The starting design is a nanobody directed at shikimate kinase from Eubacteriales.

Target sequence: MKKNILLIGMPGCGKSSIGKALSKSMDLKYIDMDDYIEKKTGKAISELFEKGEDYFRDIETECAKEISNMENMLISAGGGIILRKENMDFLKKTSTVIFINRSVKNLLKSKNLGANRPLLKDNENHIYKLYNDRIGLYKKYADIEVDNNGYFKNCVEEIMRKIR

Starting nanobody: QVQLVESGGGLVQAGGSLRLSCAASGFNFSVFTMAWYRQAPGKEREWVAAIFGSRGITKYADSVKGRFTISRDNAKNTVYLQMNSLKPEDTAVYYCYVLLAYEYWGQGTQVTVSA

Predicted complex (target, then binder):
């Protein structure tokens, strides 16, 4: 059994709330990779993206490597973590990967996420395109896939059953 | 156990230089980002500079860019802060820092810059 659990999925899929609940239930240390990046750089994610997406992605890769060297963590990764194979090569070595799949319809109900997530700003068609571009990668890297379109507790319980 | 031990602080006149060192142990030093923070009397700790493990990427607070240089020696598990063109406002306790699962801080080293 891997020493860490990694949550992947679209922005707004529930990684943070599900991750915090799982970490408490499983006695794991919760870490949000975007918070980790902000702590390391002293900059908000949006500020890093202003310097260019590759600039941000290089930092994200460095942080993925660092976190992969930890143990007993429940890790909530940014939505774009799967865009670089190198990130997933680091993280999968020490993590069981869980894809939290939430429909675009339900993702759109979280309209305020764009303020701190530059790739999701104000465009419904953008969210559909992003989902379609990424869904194959989420499924490819996931060891476990769960649906988060119903009750929150059901998603958490399904994850715990599938891990055990 | 994680240990961070700073050295190199002292009293220096404005315009002068100091080099801080932080000896690190108890974790895989070469992998992790190392940082310096500082805390002036009555102020909150502020981030000063960071150096990433594998690519040598360095970052600086705007207030120290061009004057301070962070570096590391992975063979000695040591991170350095070269502080040039020091100003009285650089007076602070300087802390070595690493973020693993938990935050770890050194005991700090005093830097005092006199006019």
């Amino acid at each position: 059994m891997k020493k860490n659990i990694l949550l992947i999925g679209m922005p707004g899929c529930g990684k943070s709330s599900i991750g915090k609940a799982l970490s408490k239930s499983m006695d794991l240390k919760y870490i949000d990779m975007d918070d980790y990046i902000e702590k390391k750089t002293g900059k908000a994610i949006s500020e890093l993206f202003e310097k260019g997406e590759d600039y941000f992605r290089d930092i994200e890769t460095e942080c993925a490597k660092e976190i992969s060297n930890m143990e007993n963590m429940l890790i909530s990764a940014g939505g774009g973590i799967i865009l670089r194979k190198e990130n997933m090569d680091f993280l999968k070595k020490t993590s069981t990967v869980i894809f939290i799949n939430r429909s675009v319809k339900n993702l759109l109900k979280s309209k305020n996420l764009g303020a701190n997530r530059p790739l999701l700003k104000d465009n419904e068609n953008h969210i559909y395109k992003l989902y379609n571009d990424r869904i194959g990668l989420y499924k490819k890297y996931a060891d476990i896939e769960v649906d988060n379109n119903g009750y929150f507790k059901n998603c958490v319980e399904e994850i715990m059953r599938k891990i055990r | 156990q994680v240990q961070l031990v700073e050295s190199g602080g002292g009293l220096v006149q404005a315009g002068g230089s100091l080099r801080l060192s932080c000896a690190a142990s108890g974790f895989n030093f070469s992998v992790f980002t190392m940082a310096w923070y500082r805390q002036a009397p009555g102020k909150e700790r502020e981030w000063v500079a960071a150096i990433f493990g594998s690519r040598g990427i360095t970052k600086y607070a705007d207030s120290v860019k061009g004057r301070f240089t962070i570096s590391r020696d992975n063979a000695k598990n040591t991170v350095y802060l070269q502080m040039n063109s020091l100003k009285p406002e650089d007076t602070a306790v300087y802390y070595c820092y690493v973020l693993l699962a938990y935050e770890y801080w050194g005991q700090g080293t005093q830097v005092t810059v006199s006019a």

Residues are numbered sequentially along each chain, not by an antibody scheme. All structures and outcomes here come from computer modelling, and none is measured.

The nanobody sits mainly against target helices. In CDR1, Thr33 hydrogen-bonds to target Glu66, with Val31 and Phe32 alongside. In CDR2, Phe52 rests on target Ile59 and Glu62, while Arg55 forms salt bridges with Glu62 and Glu86. In CDR3, Leu99 nestles against target Tyr36, Lys39 and Lys40.

## Mutant 1

What does F32W do in CDR1?

Prediction: It underperforms the starting design by a wide margin in silico. Phe32 lies against target Glu66, Asn69 and Met70. With the larger tryptophan, the nanobody cannot be placed reliably, so no new contacts explain the loss.

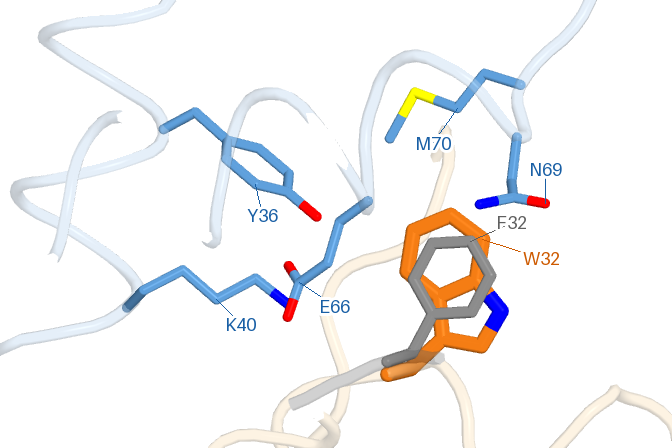
F32W near target Glu66, Asn69 and Met70, with the old side chain gray, the new one orange and target residues blue. Throughout, dashed lines are the polar contacts of just the one model drawn; the discussion ignores those that don't recur across predictions.

## Mutant 2

How does V31H/F32L/R55E fare across CDR1 and CDR2?

Prediction: This is expected to be a much weaker binder, and its position is uncertain. Val31 and Phe32 originally touch target Asn69, and Arg55 pairs with Glu62 and Glu86. A glutamate facing those acids would plausibly be repelled, but no replacement is isolated here.

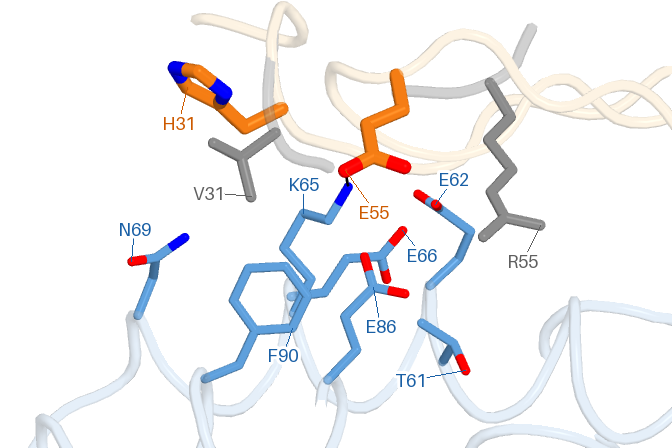
R55E and V31H near target Glu62, Asn69 and Glu86.

## Mutant 3

What follows from Y97F in CDR3?

Prediction: It performs on a par with the working design, still the original, and is not kept. Either ring only grazes target Lys39, so the hydroxyl seems dispensable. A new hydrogen bond from binder Ser54 to target Lys65 brings no evident gain.

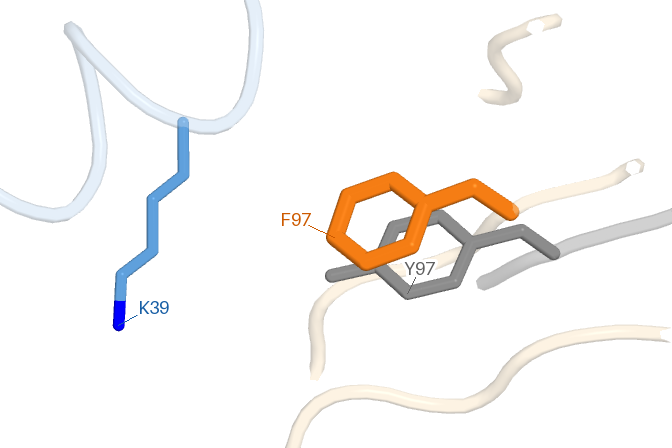
Y97F beside target Lys39.

## Mutant 4

And G53Y/S54A/Y97F, which also alters CDR2?

Prediction: It underperforms heavily in silico, with no dependable binding position. Gly53 sits at the edge of target Glu62, to which Ser54 hydrogen-bonds. Since Y97F alone is neutral, suspicion falls on the added bulk at 53 or the lost hydroxyl at 54.

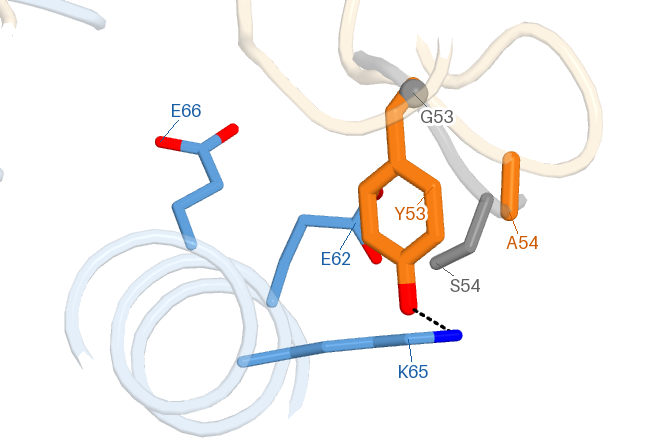
S54A and G53Y near target Glu62, Lys65 and Glu66.

## Mutant 5

What is the effect of A101I in CDR3?

Prediction: A weaker binder is expected. Ala101 touches Met73 on a target strand. The branched isoleucine may be awkward there, though the modelled complex is too uncertain to show it.

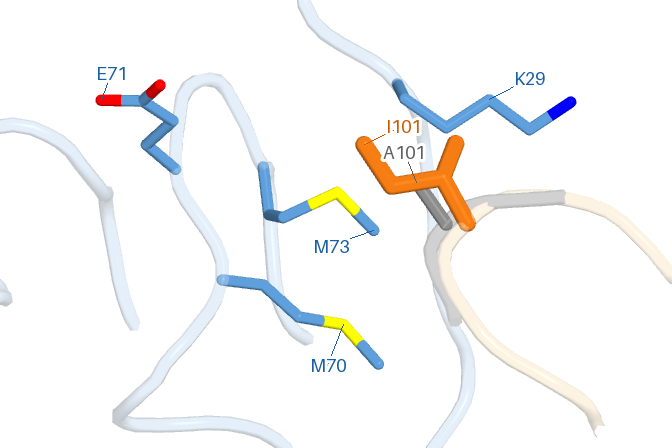
A101I near target Lys29 and Met73.

## Mutant 6

How does CDR3 respond to L99F?

Prediction: The mutant falls far behind in silico and finds no convincing placement. Leu99 fits against target Tyr36, Lys39 and Lys40, with backbone hydrogen bonds to Tyr36 and Lys40. A rigid ring may disturb that fit.

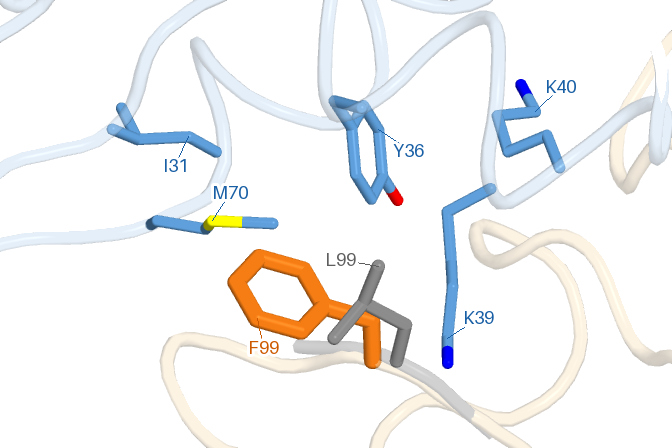
L99F near target Tyr36, Lys39 and Lys40.

## Mutant 7

What does Y97Q do in CDR3?

Prediction: Expected binding is essentially unchanged, and tyrosine stays. Glutamine gives up the faint contact with target Lys39, suggesting that this position contributes little.

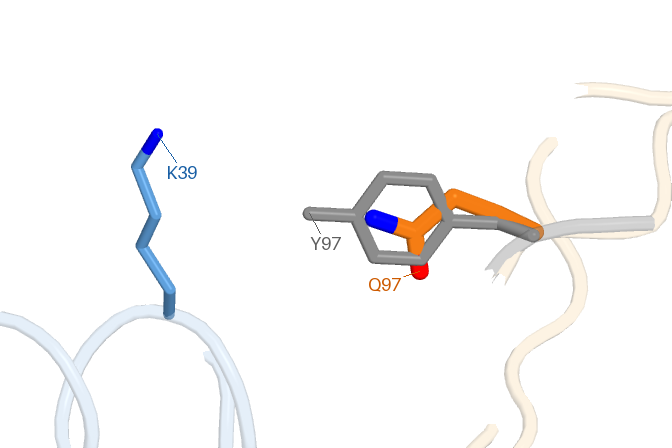
Y97Q beside target Lys39.

## Mutant 8

What comes of F52V in CDR2?

Prediction: It is expected to bind far more weakly. Phe52 covers target Ile59 and Glu62. Valine is also hydrophobic but probably too short to fill that space, although its placement is unresolved.

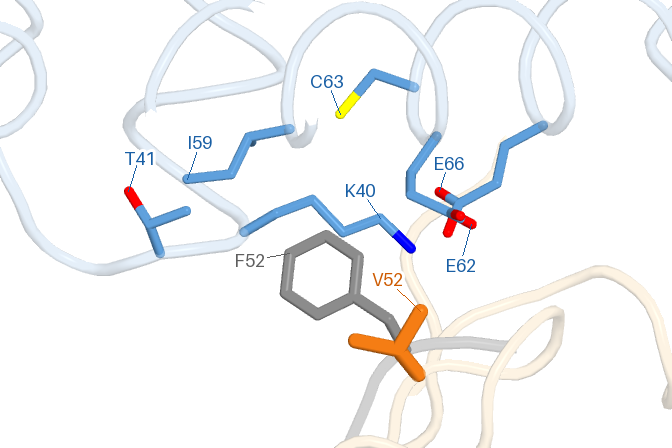
F52V near target Ile59 and Glu62.

## Mutant 9

How about V31R in CDR1?

Prediction: It underperforms sharply in silico, without a trustworthy pose. Val31 rests on target Asn69. A long, positive side chain may be poorly accommodated so near target Lys65.

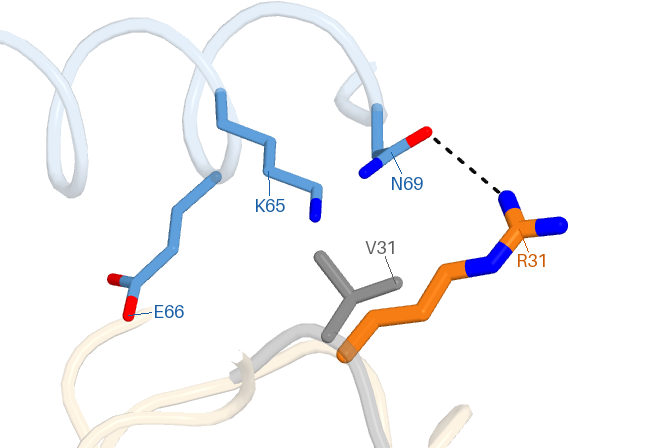
V31R near target Lys65, Glu66 and Asn69.

## Mutant 10

What happens with L100M in CDR3?

Prediction: It outperforms the start in silico and becomes the working design. Both side chains merely brush target Tyr36 and Met70, so local contacts do not explain the gain. Flexible methionine may let the loops settle differently: binder Val31 now reaches target Lys65, and Ala101 reaches target Lys29.

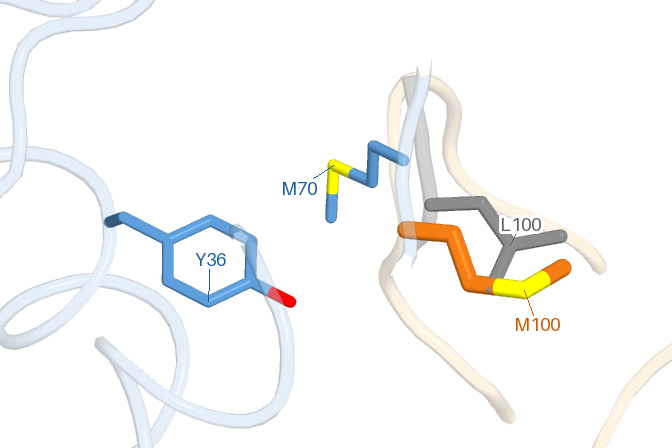
L100M beside target Tyr36 and Met70.

## Mutant 11

On this background, how does V31Q/F52N/G53H fare in CDR1 and CDR2?

Prediction: Much weaker binding is expected, with no clear docking position. The replacements put polar groups where Val31 meets target Lys65, Glu66 and Asn69 and where Phe52 covers Ile59, and they enlarge Gly53 beside Glu62. Any could be responsible.

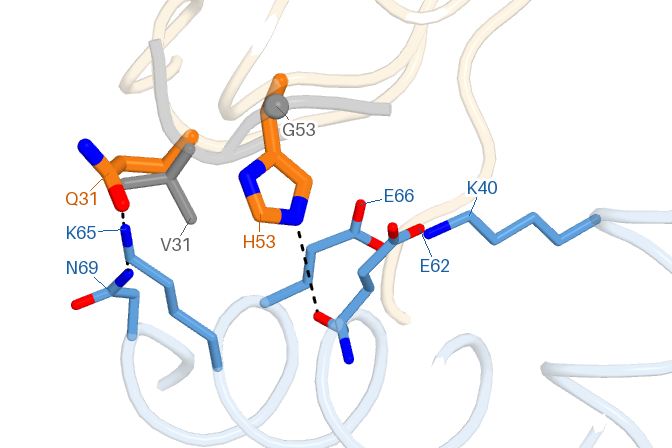
V31Q and G53H near target Glu62, Lys65 and Asn69.

## Mutant 12

What does E103S change in CDR3?

Prediction: It matches the working design in silico and is set aside. Glu103 forms a salt bridge with target Lys39, whereas serine makes no lasting contact. That charge pair apparently adds little.

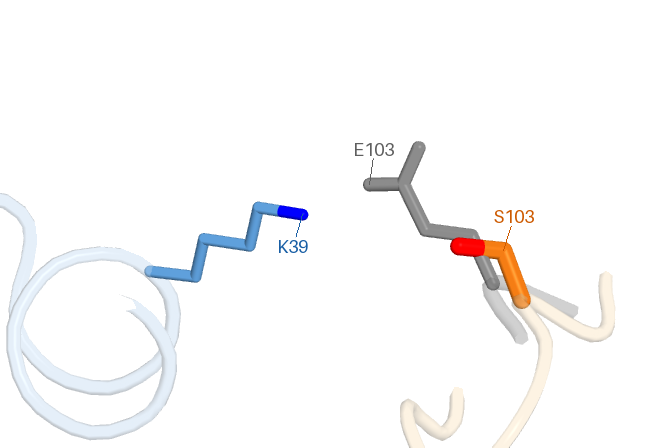
E103S beside target Lys39.

## Mutant 13

How does L99F behave with Met100 next door?

Prediction: It again underperforms greatly in silico. Phe99 still touches target Tyr36 but loses leucine's contacts with Lys39 and Lys40 and its backbone hydrogen bonds. The ring seems to pull this part of CDR3 away from the helix.

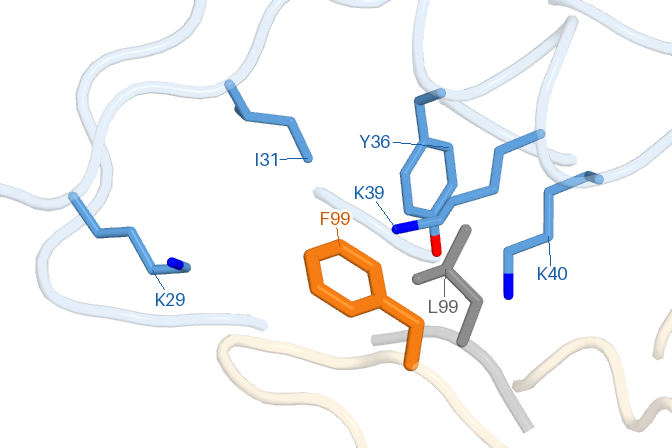
L99F near target Tyr36, Lys39 and Lys40.

## Mutant 14

What about F32W/S54Y/T58I, spanning CDR1 and CDR2?

Prediction: This is expected to be a stronger binder, and all three replacements enter the working design. Tyr54 trades serine's side-chain hydrogen bond to target Glu62 for one to Glu86, and lies against Thr61, Glu62, Lys65 and Phe90. Trp32 keeps phenylalanine's partners, while position 58 stays clear of the target.

Tyr54 is a plausible contributor, since its ring offers broad contact and its hydroxyl suits an acid, but it is never tested alone. F32W, so costly in the starting design, is evidently acceptable in this setting.

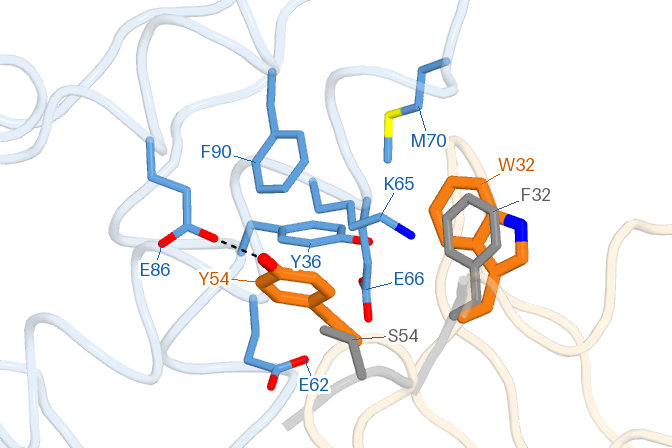
S54Y and F32W near target Glu62, Met70, Glu86 and Phe90.

## Mutant 15

What does the charge reversal K59E do in CDR2?

Prediction: The mutant outperforms the working design in silico and takes its place. Lys59 hydrogen-bonds to target Tyr55. Glu59 keeps that link, adds a salt bridge with target Lys51 and touches Thr41 and Lys43, while binder Tyr60 gains a backbone hydrogen bond to Lys43. An acid probably suits this lysine-bearing patch better than another positive charge.

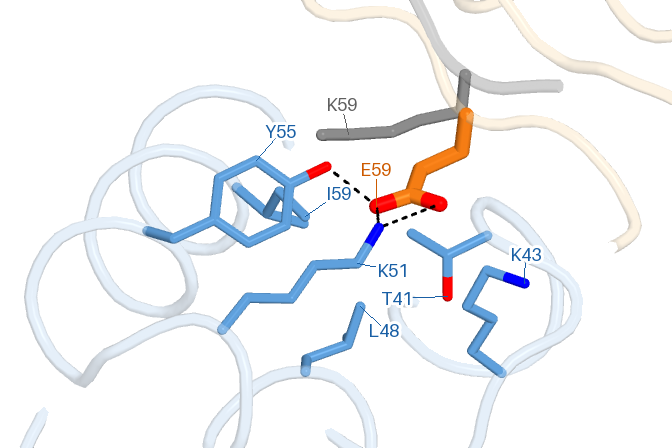
K59E near target Lys43, Lys51 and Tyr55.

## Mutant 16

What results from Y102F in CDR3?

Prediction: Expected binding stays about level, so tyrosine remains. Tyr102's contact with target Lys29 disappears, and binder Asp62 gains a salt bridge with target Lys43. The two may offset each other, or both may be minor.

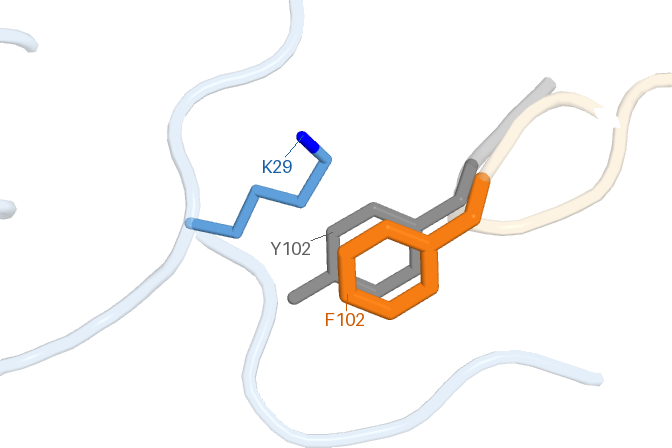
Y102F beside target Lys29.

## Mutant 17

How does I57Y fare in CDR2?

Prediction: It ties with the working design in silico and is not adopted. Both side chains lie against target Tyr55, Asp58, Ile59 and Glu62. Tyrosine adds a hydrogen bond to Asp58, which may do little more than replace bonds to water.

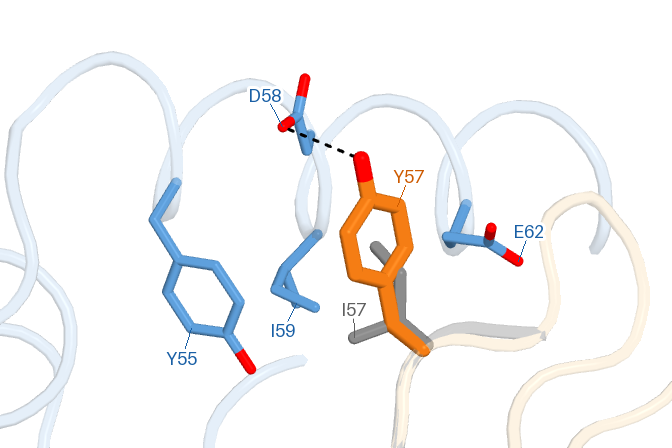
I57Y near target Tyr55, Asp58, Ile59 and Glu62.

## The resulting design

The best design is mutant 15, carrying F32W/S54Y/T58I/K59E/L100M. It is expected to be a far stronger binder than the start, and its interface is modelled with confidence.

Final nanobody: QVQLVESGGGLVQAGGSLRLSCAASGFNFSVWTMAWYRQAPGKEREWVAAIFGYRGIIEYADSVKGRFTISRDNAKNTVYLQMNSLKPEDTAVYYCYVLMAYEYWGQGTQVTVSA

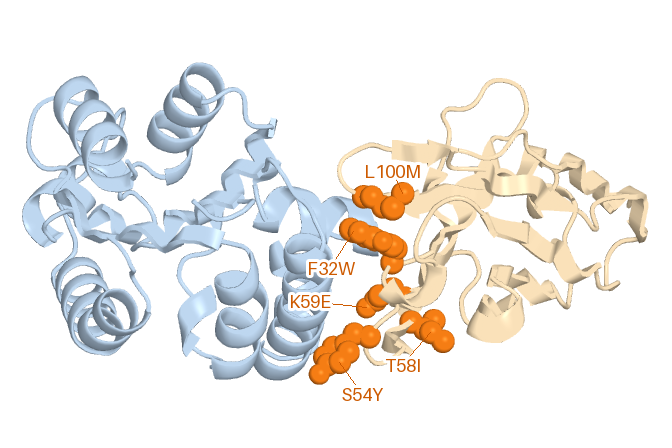
The final complex, with the target pale blue, the binder pale orange and side chains that differ from the start as orange spheres.

## What does this target want from a binder?

The predictions favor a close fit against its helices. Binder position 99 prefers leucine against target Tyr36 and Lys40, and position 52 a large aromatic over target Ile59. Val31 and an aromatic at 32 meet target Asn69, while Thr33, never varied, hydrogen-bonds to Glu66. Methionine is favored at 100, for unclear reasons.

They also favor matched charges: glutamate at binder position 59 near target Lys43 and Lys51, and arginine retained at 55 near target Glu86. Tyrosine at 54 fits beside target Glu86 and Phe90, though its support comes from a combined mutant.

The replacements to avoid, by these predictions, are phenylalanine at 99, valine at 52, arginine at 31, isoleucine at 101 and tryptophan at 32 on its own. Bulk at 53 and an acid at 55 are suspect but appear only in combinations. Binder positions 57, 97, 102 and 103 tolerate the replacements tried, without gain.